Student: The target is an SseB N-terminal domain-containing protein from Amycolatopsis: MSECVSEVPGAVPTDPVDAVLRLLADGRAEPRDLLEVLPGVVFGIAVDASGTAIVEPSPDGLPTVLVTTAPGHRERVDVPGWLDARLADLAAALPSDGVDVLLNPGGSTSRRVSAQSVRQAWLDAGTE
The starting design is a 63-residue minibinder: NRRRYRRFRAVFVKYYEDKGGGYPEERYALVLVPADMSEEEVEERLREIFADKPSYEVLEYVN

This is the structural model for those sequences.
Amino acid sequence: MSECVSEVPGAVPTDPVDAVLRLLADGRAEPRDLLEVLPGVVFGIAVDASGTAIVEPSPDGLPTVLVTTAPGHRERVDVPGWLDARLADLAAALPSDGVDVLLNPGGSTSRRVSAQSVRQAWLDAGTE
Amino acid sequence: NRRRYRRFRAVFVKYYEDKGGGYPEERYALVLVPADMSEEEVEERLREIFADKPSYEVLEYVN
Repeated sequence: MSECVSEVPGAVPTDPVDAVLRLLADGRAEPRDLLEVLPGVVFGIAVDASGTAIVEPSPDGLPTVLVTTAPGHRERVDVPGWLDARLADLAAALPSDGVDVLLNPGGSTSRRVSAQSVRQAWLDAGTE
Repeated sequence: NRRRYRRFRAVFVKYYEDKGGGYPEERYALVLVPADMSEEEVEERLREIFADKPSYEVLEYVN
């Protein structure tokens, strides 16, 4: 009798970042692949009722801004609102130290991305 | 110039929140304001946001 635990593919990726996050979770991509796709999406930054970005500890305890890569990921996060941001705005909003990004919180492929990596992605995408 | 079209900037703030447990809890906030908001307007905005908190401290004007 076969005891096969099939890996059910998730829904179609919502965006290129979600696609890479899925590959990373499967061990089929490298972290640098994520940086190449960050410019291609409009992020949603979770905000409270005052419009302030919500900062929460990630699963490994580091403070993170909660960020979605497409609107379809927002239903997993119970927050008052969302602010659309492109990579440039996101990179510029992160302090020099102390706050990272948690992509697609509550999802099976959720991933913490360091502020340095976000800034590097912005630099790589072409500045000035 | 991409920097000229940036929509907002951030202020990184530590504040305390009274949860009724006997002493305040330390919290962090990343306040997002329009990029063209003046320094005076930003300071007034911060006072408004944190008016009901025991105290707050700006850790960094991110941009």
Where do they meet?

Tutor: The binder's second strand pairs with the target's backbone at Ala53. Its side chains cover the target's Val55, a helix bearing Asp89 and Ala93, and a loop running from Pro95 to Val99. All structures and binding effects here are computed, not measured. Each candidate is compared with the template, the best design so far.

Student: What happens with lysine in place of the binder's Glu60, on its third strand, and leucine in place of loop residue Arg7?

Tutor: That is a far poorer predicted binder, with no reliable pose. Glu60 normally lies against the target's Pro95 and hydrogen-bonds to Ser96, while Arg7 makes a backbone hydrogen bond to the target's Asp89. Both replacements change charge, and either could be responsible.

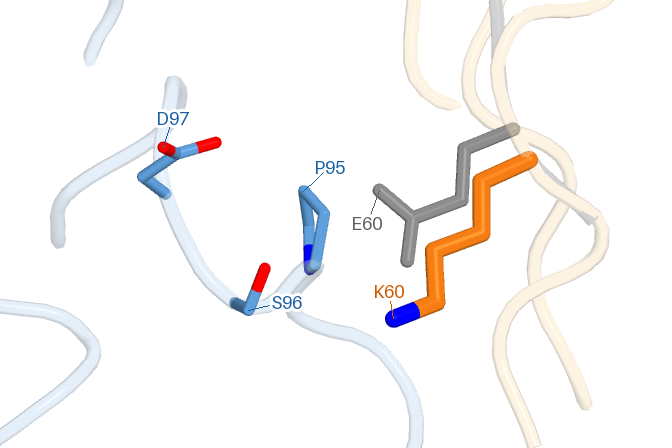
Lysine replacing Glu60 near the target's Pro95, Ser96 and Asp97, with the old side chain gray, the new one orange and target residues blue. Dashes in these pictures mark polar contacts in a single prediction; the description keeps to bonds found in a majority of the models.

Student: And isoleucine in place of Phe8 and tyrosine in place of Phe12, on the first strand, with valine in place of helix residue Ile49?

Tutor: It is an equally good predicted binder, roughly, so the template stays. Ile8 keeps the target's Leu83 and Asp89 but loses Ala85, and Tyr12 covers Pro95 and Val99 as phenylalanine does. Position 49 remains peripheral, and the binder's Arg45 loses its hydrogen bond to the target's Ser50. Similar side chains seem tolerated here.

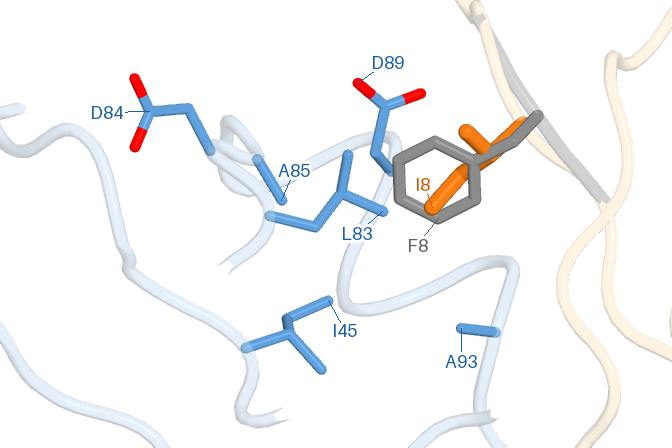
Isoleucine replacing Phe8 near the target's Leu83, Ala85 and Asp89.

Student: What about serine in place of Ala10, on the first strand?

Tutor: This gives a better predicted binder and becomes the template. Serine keeps alanine's contact with the target's Ala93 and adds a hydrogen bond to its backbone, a plausible source of the gain. The binder's Phe12 also picks up the target's Gly98.

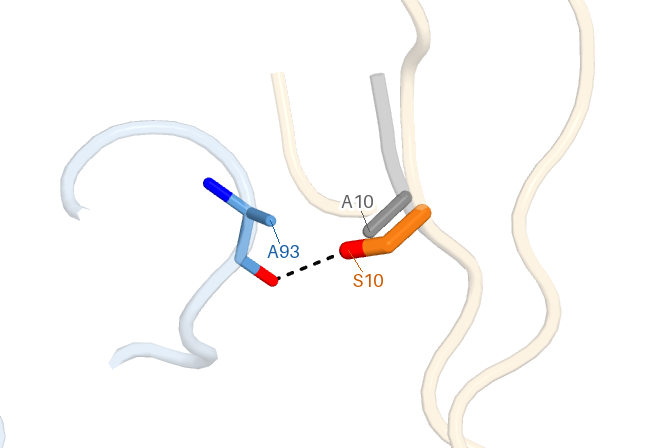
Serine replacing Ala10 beside the target's Ala93.

Student: Suppose we put phenylalanine in place of both Val31, on the second strand, and Glu60?

Tutor: The result is a much poorer predicted binder, without a dependable pose. Val31 only grazes the target's Thr52, whereas Glu60 makes hydrogen bonds to Ser96 that a phenyl ring cannot. Added bulk at either position could also matter.

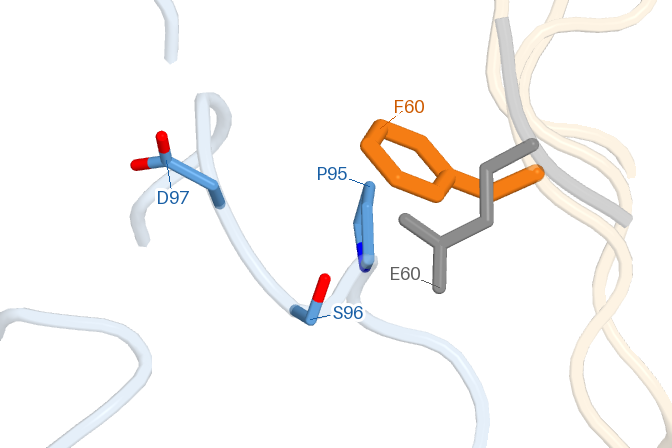
Phenylalanine replacing Glu60 near the target's Pro95, Ser96 and Asp97.

Student: How about threonine in place of Tyr5, histidine in place of Leu30 and arginine in place of Glu60?

Tutor: Again a far poorer predicted binder, with uncertain placement. Tyr5 has no lasting contact, but Leu30, on the pairing strand, nestles against the target's Ala53 and Pro95. Polar histidine may suit that greasy patch badly, though the charge reversal at 60 is also suspect.

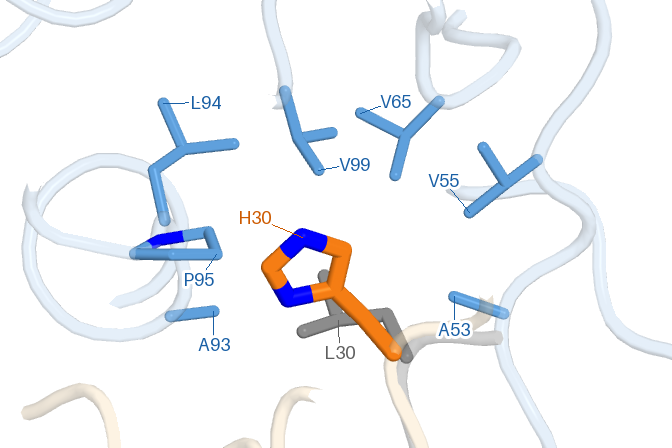
Histidine replacing Leu30, overlaid on the earlier pose, near the target's Ala53, Val55 and Pro95.

Student: And phenylalanine in place of Arg7, with isoleucine in place of Val62, near the binder's end?

Tutor: Together they make a much poorer predicted binder. Position 7 loses its faint touch on the target's Asp89, while Ile62 meets Pro95 just as valine does. Such small contact changes don't explain the drop.

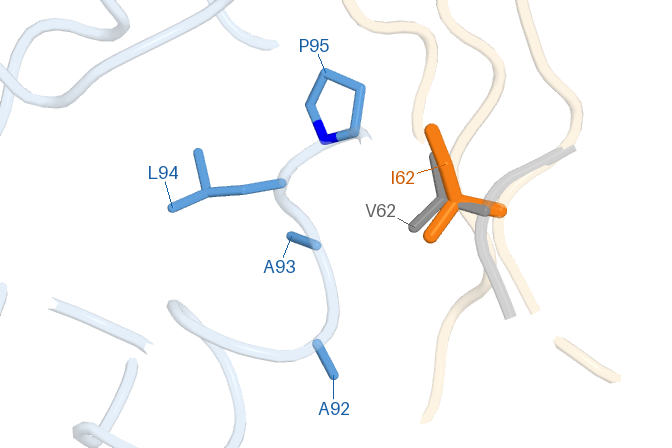
Isoleucine replacing Val62 near the target's Ala93, Leu94 and Pro95.

Student: What of aspartate in place of loop residue Arg6, and isoleucine in place of Leu30?

Tutor: That pair is a better predicted binder and is carried forward. Neither residue at 6 holds a steady contact. Ile30 keeps the backbone hydrogen bond to the target's Ala53 and the contact with Pro95, but packs against Val55 instead of Ala53. Beta-branched residues suit strands, which may help. The binder's Arg27 also gains a salt bridge to the target's Glu56, while Phe12 leaves Gly98. Neither replacement can be credited alone.

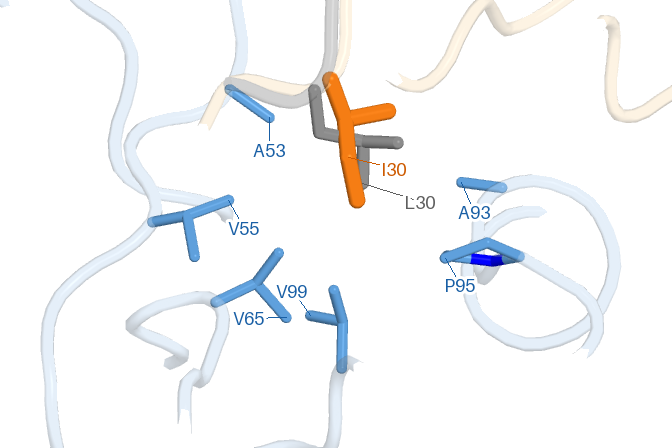
Isoleucine replacing Leu30 near the target's Ala53, Val55 and Pro95.

Student: Now tryptophan in place of Phe12?

Tutor: By itself, that makes a far poorer predicted binder, and no pose is trustworthy. Phenylalanine and tyrosine both fit against the target's Pro95 and Val99, so the double ring is probably too bulky.

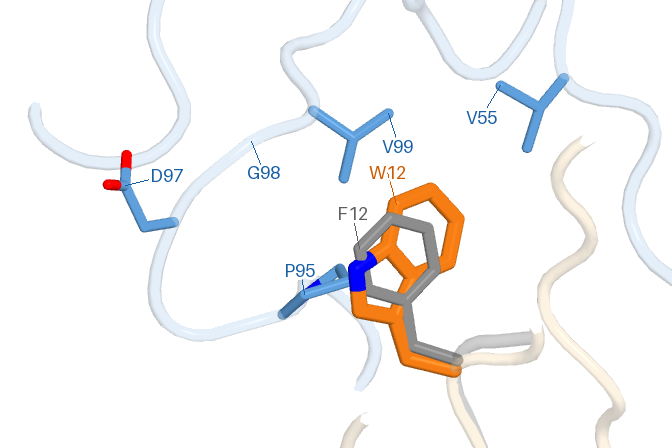
Tryptophan replacing Phe12 near the target's Pro95, Gly98 and Val99.

Student: What about glutamine in place of Asn1 and leucine in place of Val62?

Tutor: It is a much poorer predicted binder. Position 1 stays free of the target, and Leu62 still meets its Pro95, so the contacts offer no explanation. Both enlargements at 62 accompany large losses, hinting at limited room, though neither is tested alone.

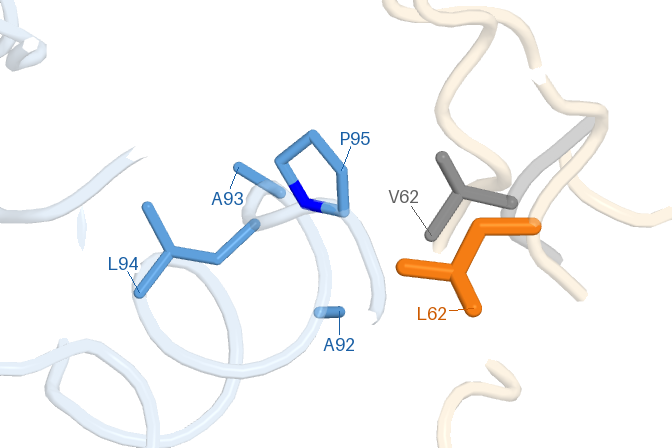
Leucine replacing Val62 near the target's Ala93, Leu94 and Pro95.

Student: And histidine in place of Arg4, arginine in place of Phe12 and phenylalanine in place of Ile30?

Tutor: This is a far poorer predicted binder, lacking a settled pose. In the template, Arg4 leans on the target's Trp122, and residues 12 and 30 share Pro95. A charge and a larger ring could each disrupt that nonpolar cluster.

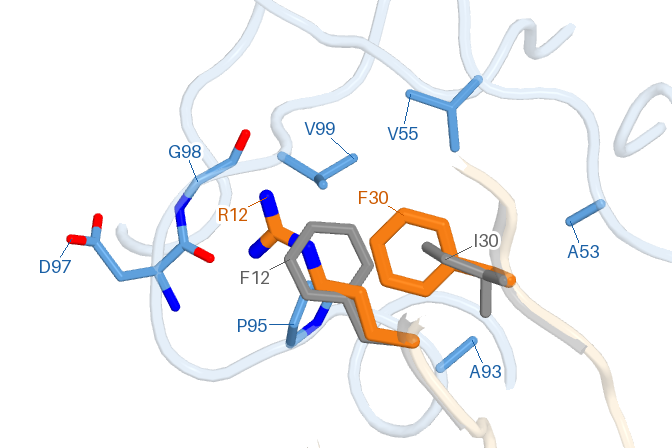
Phenylalanine replacing Ile30 and arginine replacing Phe12, overlaid on the earlier pose, near the target's Val55, Pro95 and Val99.

Student: What about serine in place of Arg4, alanine in place of Ser10 and valine in place of helix residue Leu46?

Tutor: The combination is a better predicted binder and becomes the template. Ser4 retains the target's Trp122, and position 46 makes no stable contact either way. Ala10 still touches the target's Ala93 but gives up the hydrogen bond, so that bond appears dispensable. The contacts leave the gain unexplained.

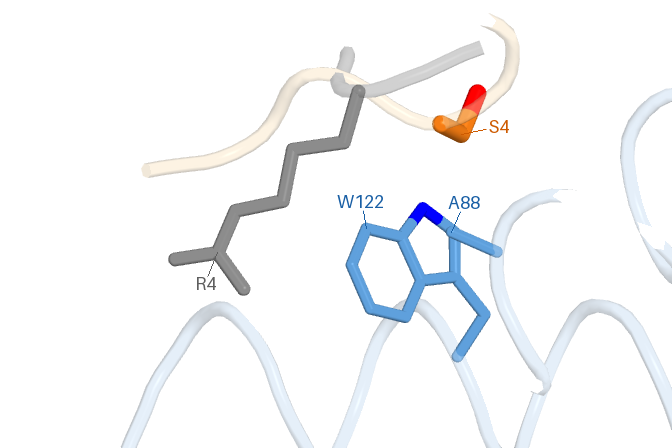
Serine replacing Arg4 near the target's Ala88 and Trp122.

Student: Then glutamine in place of Tyr28, tyrosine in place of Arg45 and glutamate in place of Asn63?

Tutor: They give a much poorer predicted binder, in a shifted pose. Tyr28, on the second strand, covers the target's Val55; glutamine merely brushes Pro95. Tyr45 keeps the hydrogen bond to the target's Ser50 backbone, and position 63 loses a marginal contact. The binder's Phe8 and Phe12 find new partners, but Arg7 loses the template's salt bridge to the target's Asp89. Uncovering Val55 may contribute.

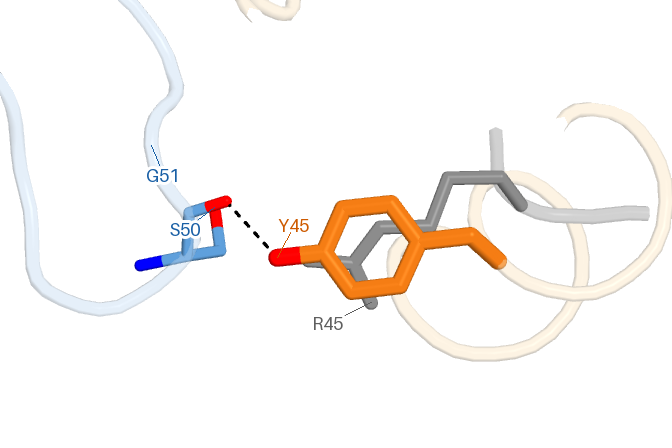
Tyrosine replacing Arg45 near the target's Ser50 and Gly51.

Student: And at the ends, lysine in place of Asn1 and glutamine in place of both Arg2 and Asn63?

Tutor: It is neither a better nor a poorer predicted binder, so the template stands. Only fleeting touches disappear, from Arg2 to the target's Gly126 and from Asn63 to its Ala92.

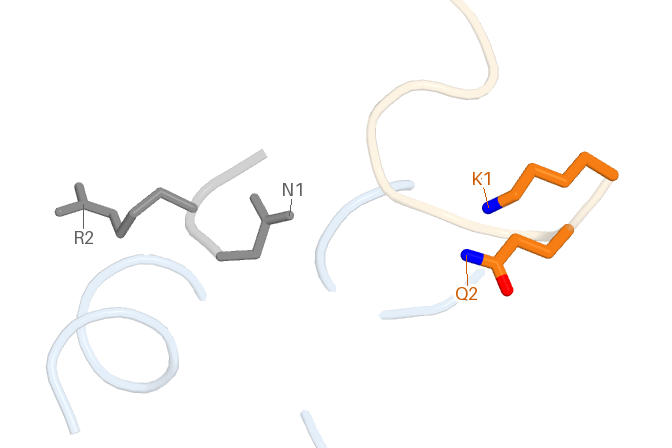
Lysine replacing Asn1 and glutamine replacing Arg2, with the old binder overlaid on the new pose and no target residue close enough to draw.

Student: How about arginine in place of Ile30?

Tutor: That alone yields a far poorer predicted binder, with no convincing pose. Isoleucine fits against the target's Val55 and Pro95, where a long, charged side chain would probably be cramped and shielded from water.

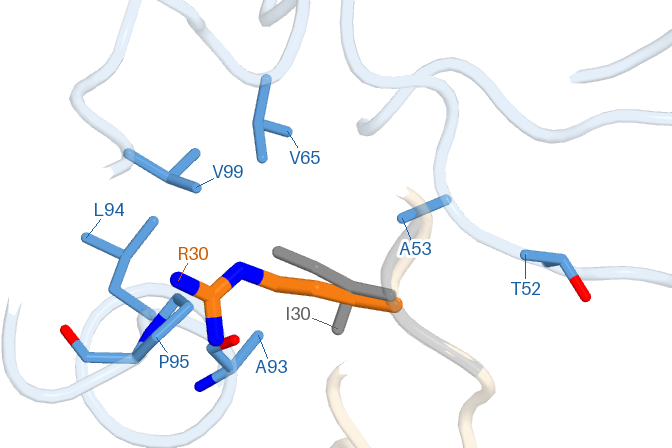
Arginine replacing Ile30, overlaid on the earlier pose, near the target's Ala53, Val65 and Pro95.

Student: What of isoleucine in place of Arg2, glutamate in place of Tyr5 and aspartate in place of Glu60?

Tutor: This is a comparable predicted binder and is not adopted. Positions 2 and 5 lose touch with the target's Gly126 and Ala92, and Ile30 with its Pro95. Shorter Asp60 scarcely reaches the target's Ser96 and loses the hydrogen bonds. Perhaps negative charge or modest size matters more there than those bonds.

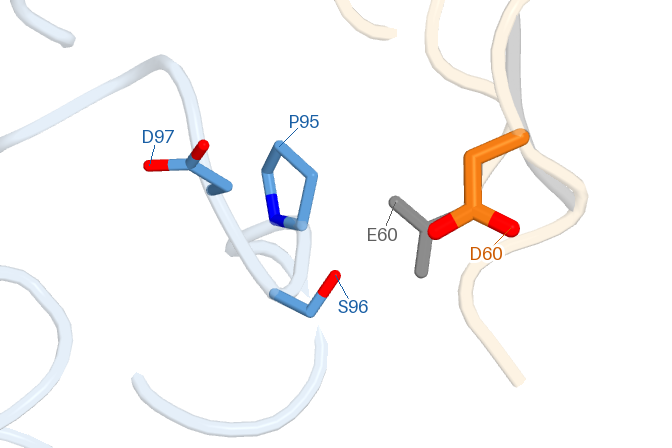
Aspartate replacing Glu60 near the target's Pro95, Ser96 and Asp97.

Student: And serine in place of Phe12, glycine in place of Ala29 and leucine in place of Ile49?

Tutor: That is a much poorer predicted binder, whose pose is unresolved. Ala29 and Ile49 only skim the target, but serine removes the ring covering its Pro95 and Val99. Glycine could also loosen the pairing strand.

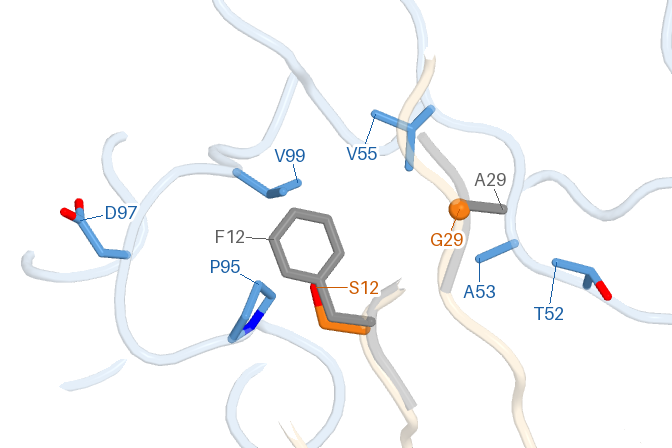
Serine replacing Phe12 and glycine replacing Ala29 near the target's Ala53, Val55, Pro95 and Val99.

Student: What about asparagine in place of Arg2 and isoleucine in place of Arg3?

Tutor: It is about as good a predicted binder, leaving the template unchanged. Arg2's glancing contact with the target's Gly126 goes, and position 3 has no steady partner either way.

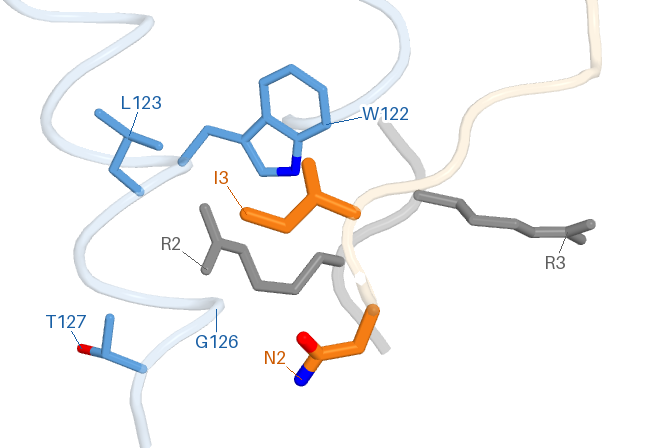
Asparagine replacing Arg2 and isoleucine replacing Arg3 near the target's Trp122 and Gly126.

Student: And lysine in place of Arg2, valine in place of Ala10 and glutamate in place of Phe12?

Tutor: These make a far poorer predicted binder that cannot be placed reliably. Position 2 tolerates other changes, so likelier causes are valine crowding the target's Ala93 or glutamate bringing charge against its Pro95 and Val99.

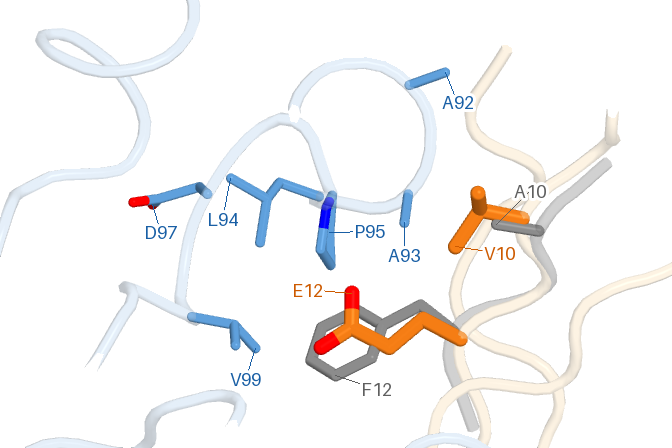
Glutamate replacing Phe12 and valine replacing Ala10, overlaid on the earlier pose, near the target's Ala93, Pro95 and Val99.

Student: Which design is best overall?

Tutor: The template carrying Ser4, Asp6, Ile30 and Val46, a far better predicted binder than the start, with a confidently modelled interface: NRRSYDRFRAVFVKYYEDKGGGYPEERYAIVLVPADMSEEEVEERVREIFADKPSYEVLEYVN

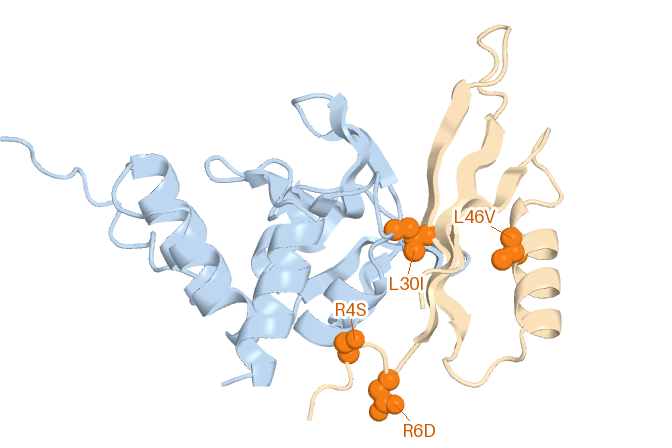
The final complex, with the target pale blue, the binder pale orange and side chains differing from the start as orange spheres.

Student: So what does this target want?

Tutor: The predictions favor a strand paired with the target's Ala53 and nonpolar cover for its Val55, Pro95 and Val99. On the binder, that means isoleucine or leucine at 30, phenylalanine or tyrosine at 12, and probably tyrosine at 28. They also favor a hydrophobic residue at 8, alanine or serine at 10, an acid at 60 and valine at 62. Arginines at 7 and 27 supply salt bridges to the target's Asp89 and Glu56, while the first three positions seem forgiving. The clearest things to avoid are tryptophan at 12 and arginine at 30. Less certainly, the predictions disfavor polar residues at either position, a ring at 30, larger side chains at 62, and basic or aromatic ones at 60.